Side-chain replacements in a minibinder against protein-L-isoaspartate O-methyltransferase

The target is a bacterial protein-L-isoaspartate O-methyltransferase.

Target sequence: MGTKNQAMLFRDREDAARQLAAKLGKLKDQHPLVLAIPRGGVPMGRSIADAINGEFDIVLVRKLRAPGHPEFAVGAVDEHGTMQVADYAAAVGADDDYLLREKETQMSVIRERRKIYTPHRSSINPAGRTIVVVDDGLATGATMMAALNMLRQSNPPRLICAIPVAAPDSLRKVEALVDEVICLSTPENFQAVGQFYQNFSQVEDEEVIAALEHI

Starting binder sequence: HKTRKERRLEAMSRRVFEYDDELFELDQAIAKLPPGSPARLRVEARRASVVARFVKLFRAYRKLAA

All structures, gains, losses and neutral effects described here are computed, not measured.

The first mutant, R47H+R62M, gives a large predicted loss against the starting design. Binder Arg47 originally forms a salt bridge with target Asp87, while binder Arg62 rests on target Pro67 and hydrogen-bonds to the backbone of Pro67 and Val92. The mutant has no reliably modelled complex. A shorter, mostly neutral histidine would be a poor partner for aspartate, though either replacement could be responsible.

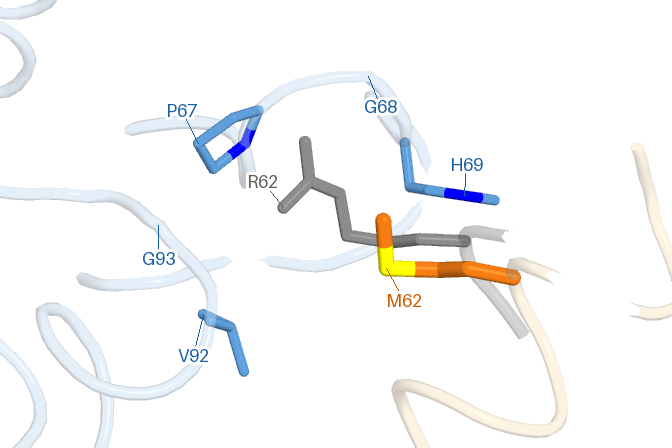
R62M with the old side chain in gray, the new one in orange, and target residues including Pro67 and Val92 in blue. Throughout, dashed lines are the polar contacts of just the one model drawn; the text follows the consensus of the predictions, so the two can differ.

R62L alone is predicted to be neutral, so the starting design remains the running best. Leucine gives up the backbone hydrogen bonds and settles against target Gly68. Those bonds appear dispensable here, which casts suspicion on R47H in the previous mutant.

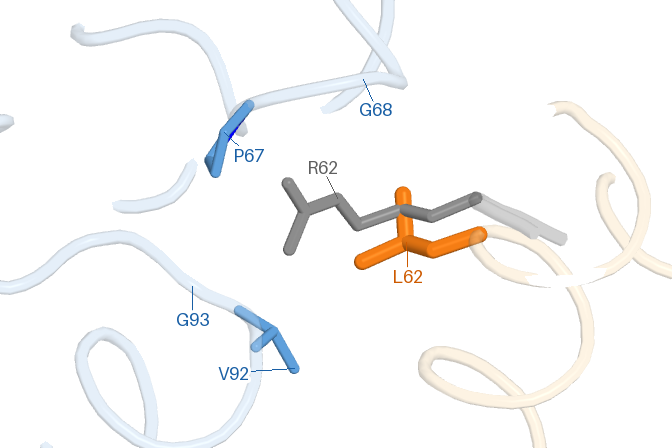
R62L beside target Pro67, Gly68, Val92 and Gly93.

E18Q makes little difference to the calculation and is not kept. Neither glutamate nor glutamine at this position in the binder's first helix holds a lasting contact with the target.

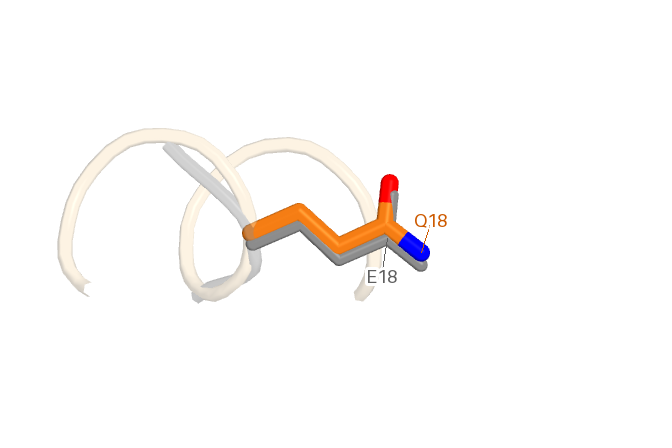
E18Q, with no target residue near enough to be drawn.

F54W+V55L is strongly disfavored by the calculation. In the binder's second helix, Phe54 lies against target Phe72 and Tyr88, and Val55 against target Ala91. Both replacements add bulk, and the mutant cannot be placed with confidence. Crowding is a plausible cause, at one position or both.

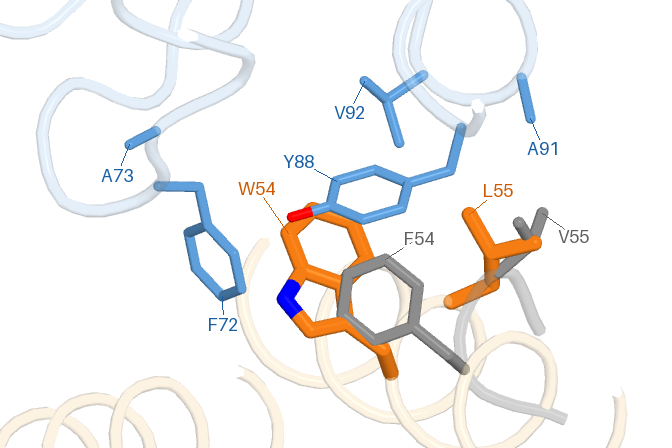
F54W+V55L with target Phe72, Tyr88, Ala91 and their neighbors.

F17Y is expected to hurt greatly. Binder Phe17, in the first helix, touches target His69, Glu71 and Phe72, whereas the tyrosine mutant yields no dependable complex. The only addition is a hydroxyl group, which may lack room or a hydrogen-bonding partner.

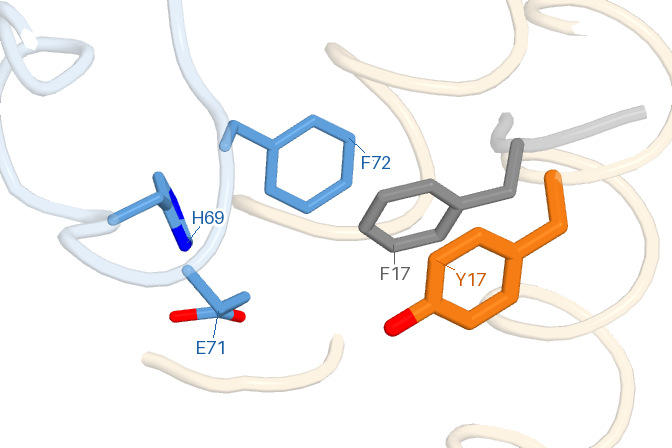
F17Y beside target His69, Glu71 and Phe72.

S13P brings a large predicted loss. Binder Ser13 hydrogen-bonds to target His69, and with proline no clear binding arrangement emerges. Proline lacks the hydroxyl and also tends to distort helices, so either effect could account for the result.

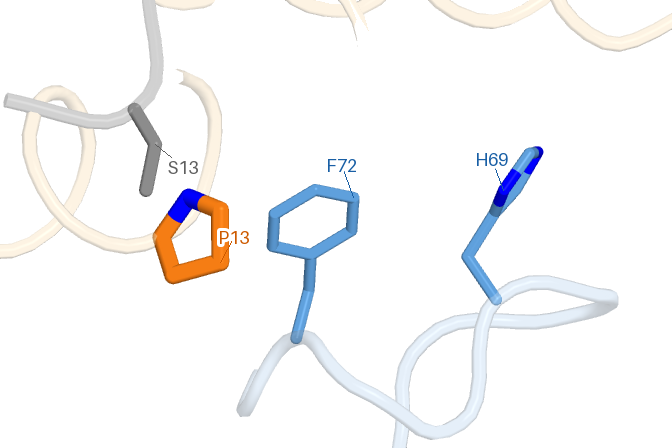
S13P near target His69 and Phe72.

D20N leaves the prediction about level and is set aside. Aspartate and asparagine both lie against target Phe72, suggesting that this contact does not depend on the negative charge.

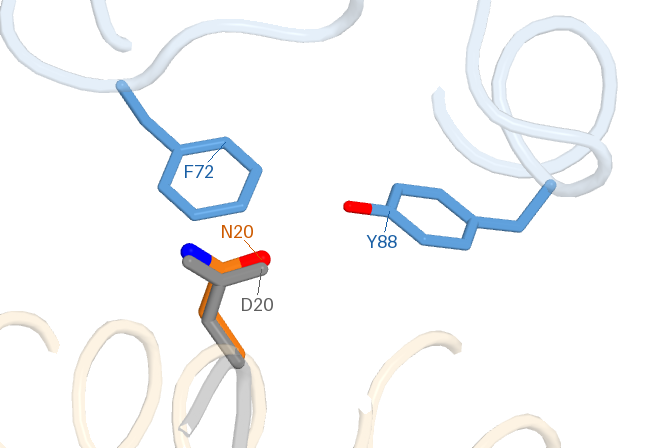
D20N with target Phe72 and Tyr88.

The calculation heavily disfavors F17N+R62S and finds no trustworthy placement for it. Small polar side chains replace both the ring that meets target His69, Glu71 and Phe72 and the arginine that reaches target Pro67 and Val92. The earlier single mutants point toward binder position 17, but serine at 62 may also contribute.

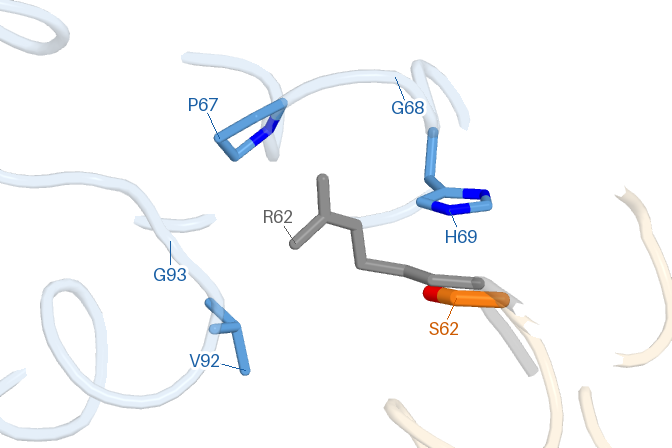
R62S near target Pro67, Gly68, His69 and Val92.

V16I gives a predicted gain and becomes the running best. Both side chains reach from the first helix to target Phe72. Isoleucine keeps the branched shape of valine and adds a carbon, which probably covers the aromatic ring more fully.

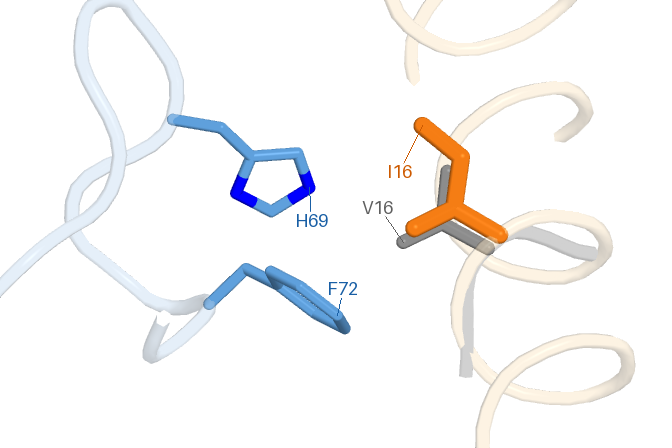
V16I beside target His69 and Phe72.

Added to this running best, V51F+V55I is expected to hurt badly. Binder Val51 only grazes target Tyr88, and binder Val55 meets target Ala91. With both enlarged, the modelled complex becomes uncertain. As with F54W+V55L, the second helix seems short of room opposite this target helix, although no single replacement can be blamed.

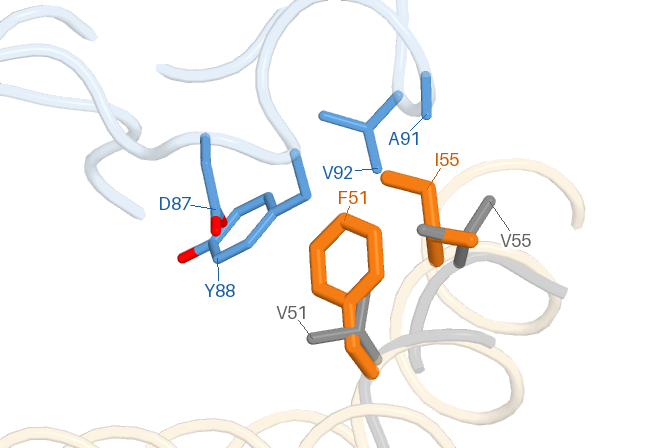
V51F+V55I laid onto the earlier design's pose, with target Asp87, Tyr88, Ala91 and Val92.

Y61S+R62N produces a large predicted loss. In the running best, binder Tyr61 leans on target His69 and binder Arg62 engages target Pro67. Both new side chains hydrogen-bond to His69, but that histidine loses its hydrogen bond with binder Ser13 and its contact with binder Phe17. New polar contacts can apparently cost more than they return when they disturb an existing arrangement.

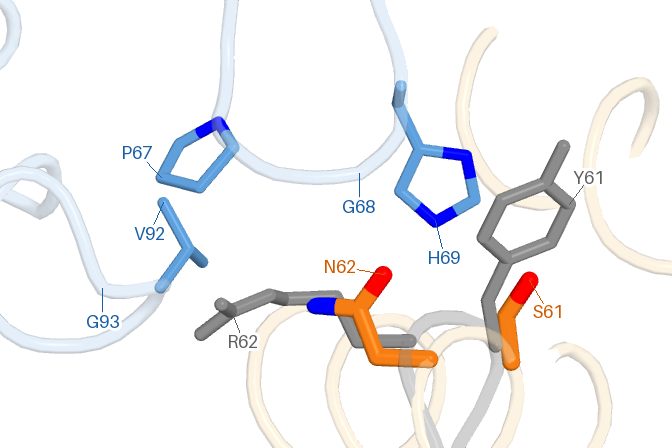
Y61S+R62N with target Pro67, Gly68, His69 and Val92.

F58L is sharply disfavored by the calculation. Binder Phe58, in the second helix, nestles among target Ala66, His69, Phe72 and Val92, and the leucine mutant has no convincing bound model. Leucine is also hydrophobic, but is probably too small to span the same surface.

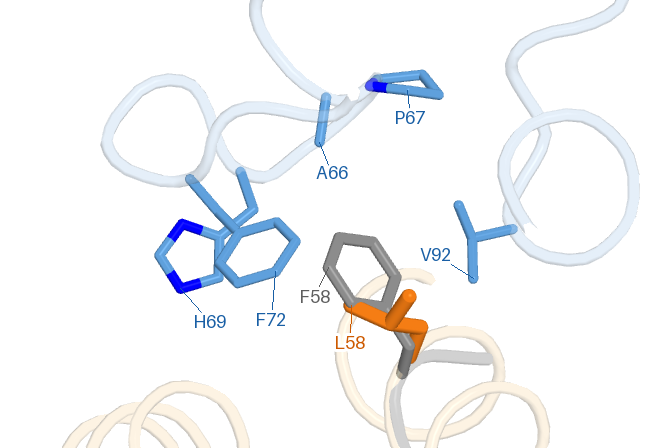
F58L laid onto the earlier design's pose, with target Ala66, His69, Phe72 and Val92.

L23I+R59L is expected to help, and both replacements join V16I in the running best. At binder position 59, a hydrogen bond to the backbone of target Ala91 gives way to nonpolar contact with target Val92. At position 23, isoleucine only brushes target Tyr88, where leucine made fuller contact. Elsewhere, binder Asp20 gains a hydrogen bond to Tyr88, and binder Phe24 loses touch with target Ala176. The benefit may come from the leucine against valine or from the new hydrogen bond, but the shares of the two replacements cannot be separated.

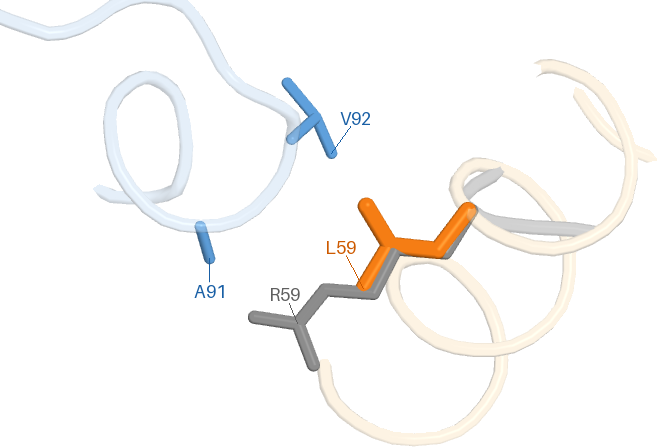
R59L beside target Ala91 and Val92.

With Y61Q comes a large predicted loss. Glutamine keeps contact with target His69 and adds a hydrogen bond to it. However, binder Ser13 again loses its own bond to His69, and binder Arg62 lets go of target Pro67. Together with Y61S+R62N, this suggests that the tyrosine ring supports the fit around this target loop better than a smaller polar group does.

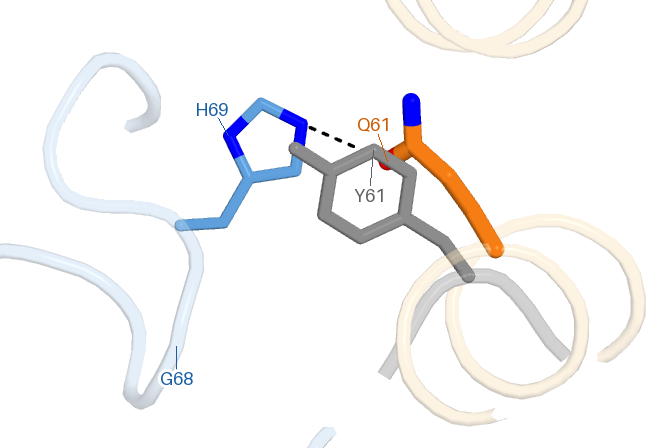
Y61Q next to target Gly68 and His69.

F58I is expected to hurt severely. Isoleucine still reaches target Phe72 and Val92, but no longer Ala66 or His69. Binder Val55 picks up contact with Val92, while the hydrogen bonds from binder Asp20 to target Tyr88 and from binder Arg62 to target Pro67 disappear. Both aliphatic replacements at position 58 thus point to a need for the broad, flat ring.

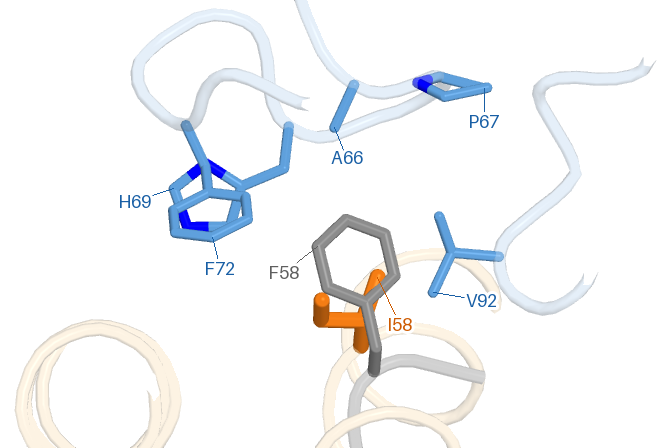
F58I among target Ala66, Pro67, His69, Phe72 and Val92.

A39E has essentially no predicted effect and is not carried forward. Neither side chain at this second-helix position steadily engages the target, so the added charge presumably finds no partner there.

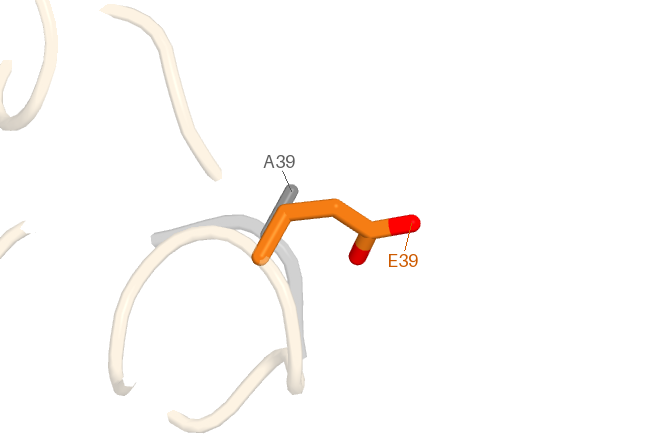
A39E, with no target residue close enough to show.

E25F is favored by the calculation and becomes the running best. Binder Glu25 has no persistent target contact, whereas phenylalanine lies against target Arg172 and Lys173. Binder Asp21 now also packs against Lys173, and binder Phe24 gains target Met145 and recovers Ala176. Arginine and lysine have long hydrocarbon stems beneath their charges, and the ring may use these as a nonpolar surface, helping to seat its neighbors.

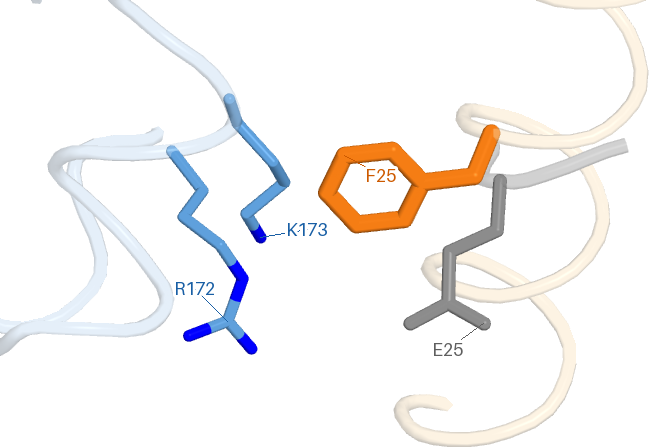
E25F beside target Arg172 and Lys173.

The best design overall carries V16I+L23I+E25F+R59L. It shows a large predicted gain over the start, and its interface is modelled with confidence.

Final binder sequence: HKTRKERRLEAMSRRIFEYDDEIFFLDQAIAKLPPGSPARLRVEARRASVVARFVKLFLAYRKLAA

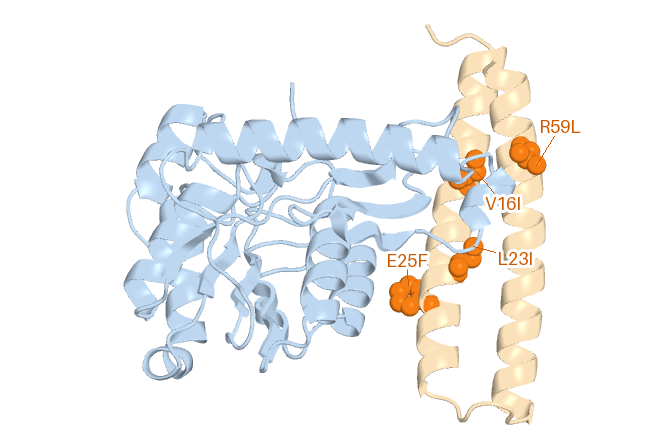
The whole final complex, with the target in pale blue, the binder in pale orange and the side chains that differ from the start as orange spheres.

For this target, the predictions favor a hydrophobic cluster around its Phe72, built from binder Ile16 and phenylalanines at 17, 54 and 58. They favor retaining binder Ser13 as the hydrogen-bond partner of target His69, with the ring of binder Tyr61 alongside. Opposite target Tyr88, Ala91 and Val92, the preferred binder keeps small valines at 51 and 55 and carries Ile23 and Leu59 as a pair. Binder Phe24 and Phe25 cover the target helix around Lys173, and salt bridges join binder Asp21 to target Lys173 and binder Arg47 to target Asp87, though neither bridge is tested alone.

The calculations disfavor binders with proline at 13, tyrosine at 17, leucine or isoleucine at 58, or a smaller polar residue at 61. On the evidence of paired replacements only, they also argue against extra bulk at 51, 54 and 55 and against giving up Arg47. They are largely indifferent to the charge changes tried at binder positions 18, 20 and 39, and to leucine at 62.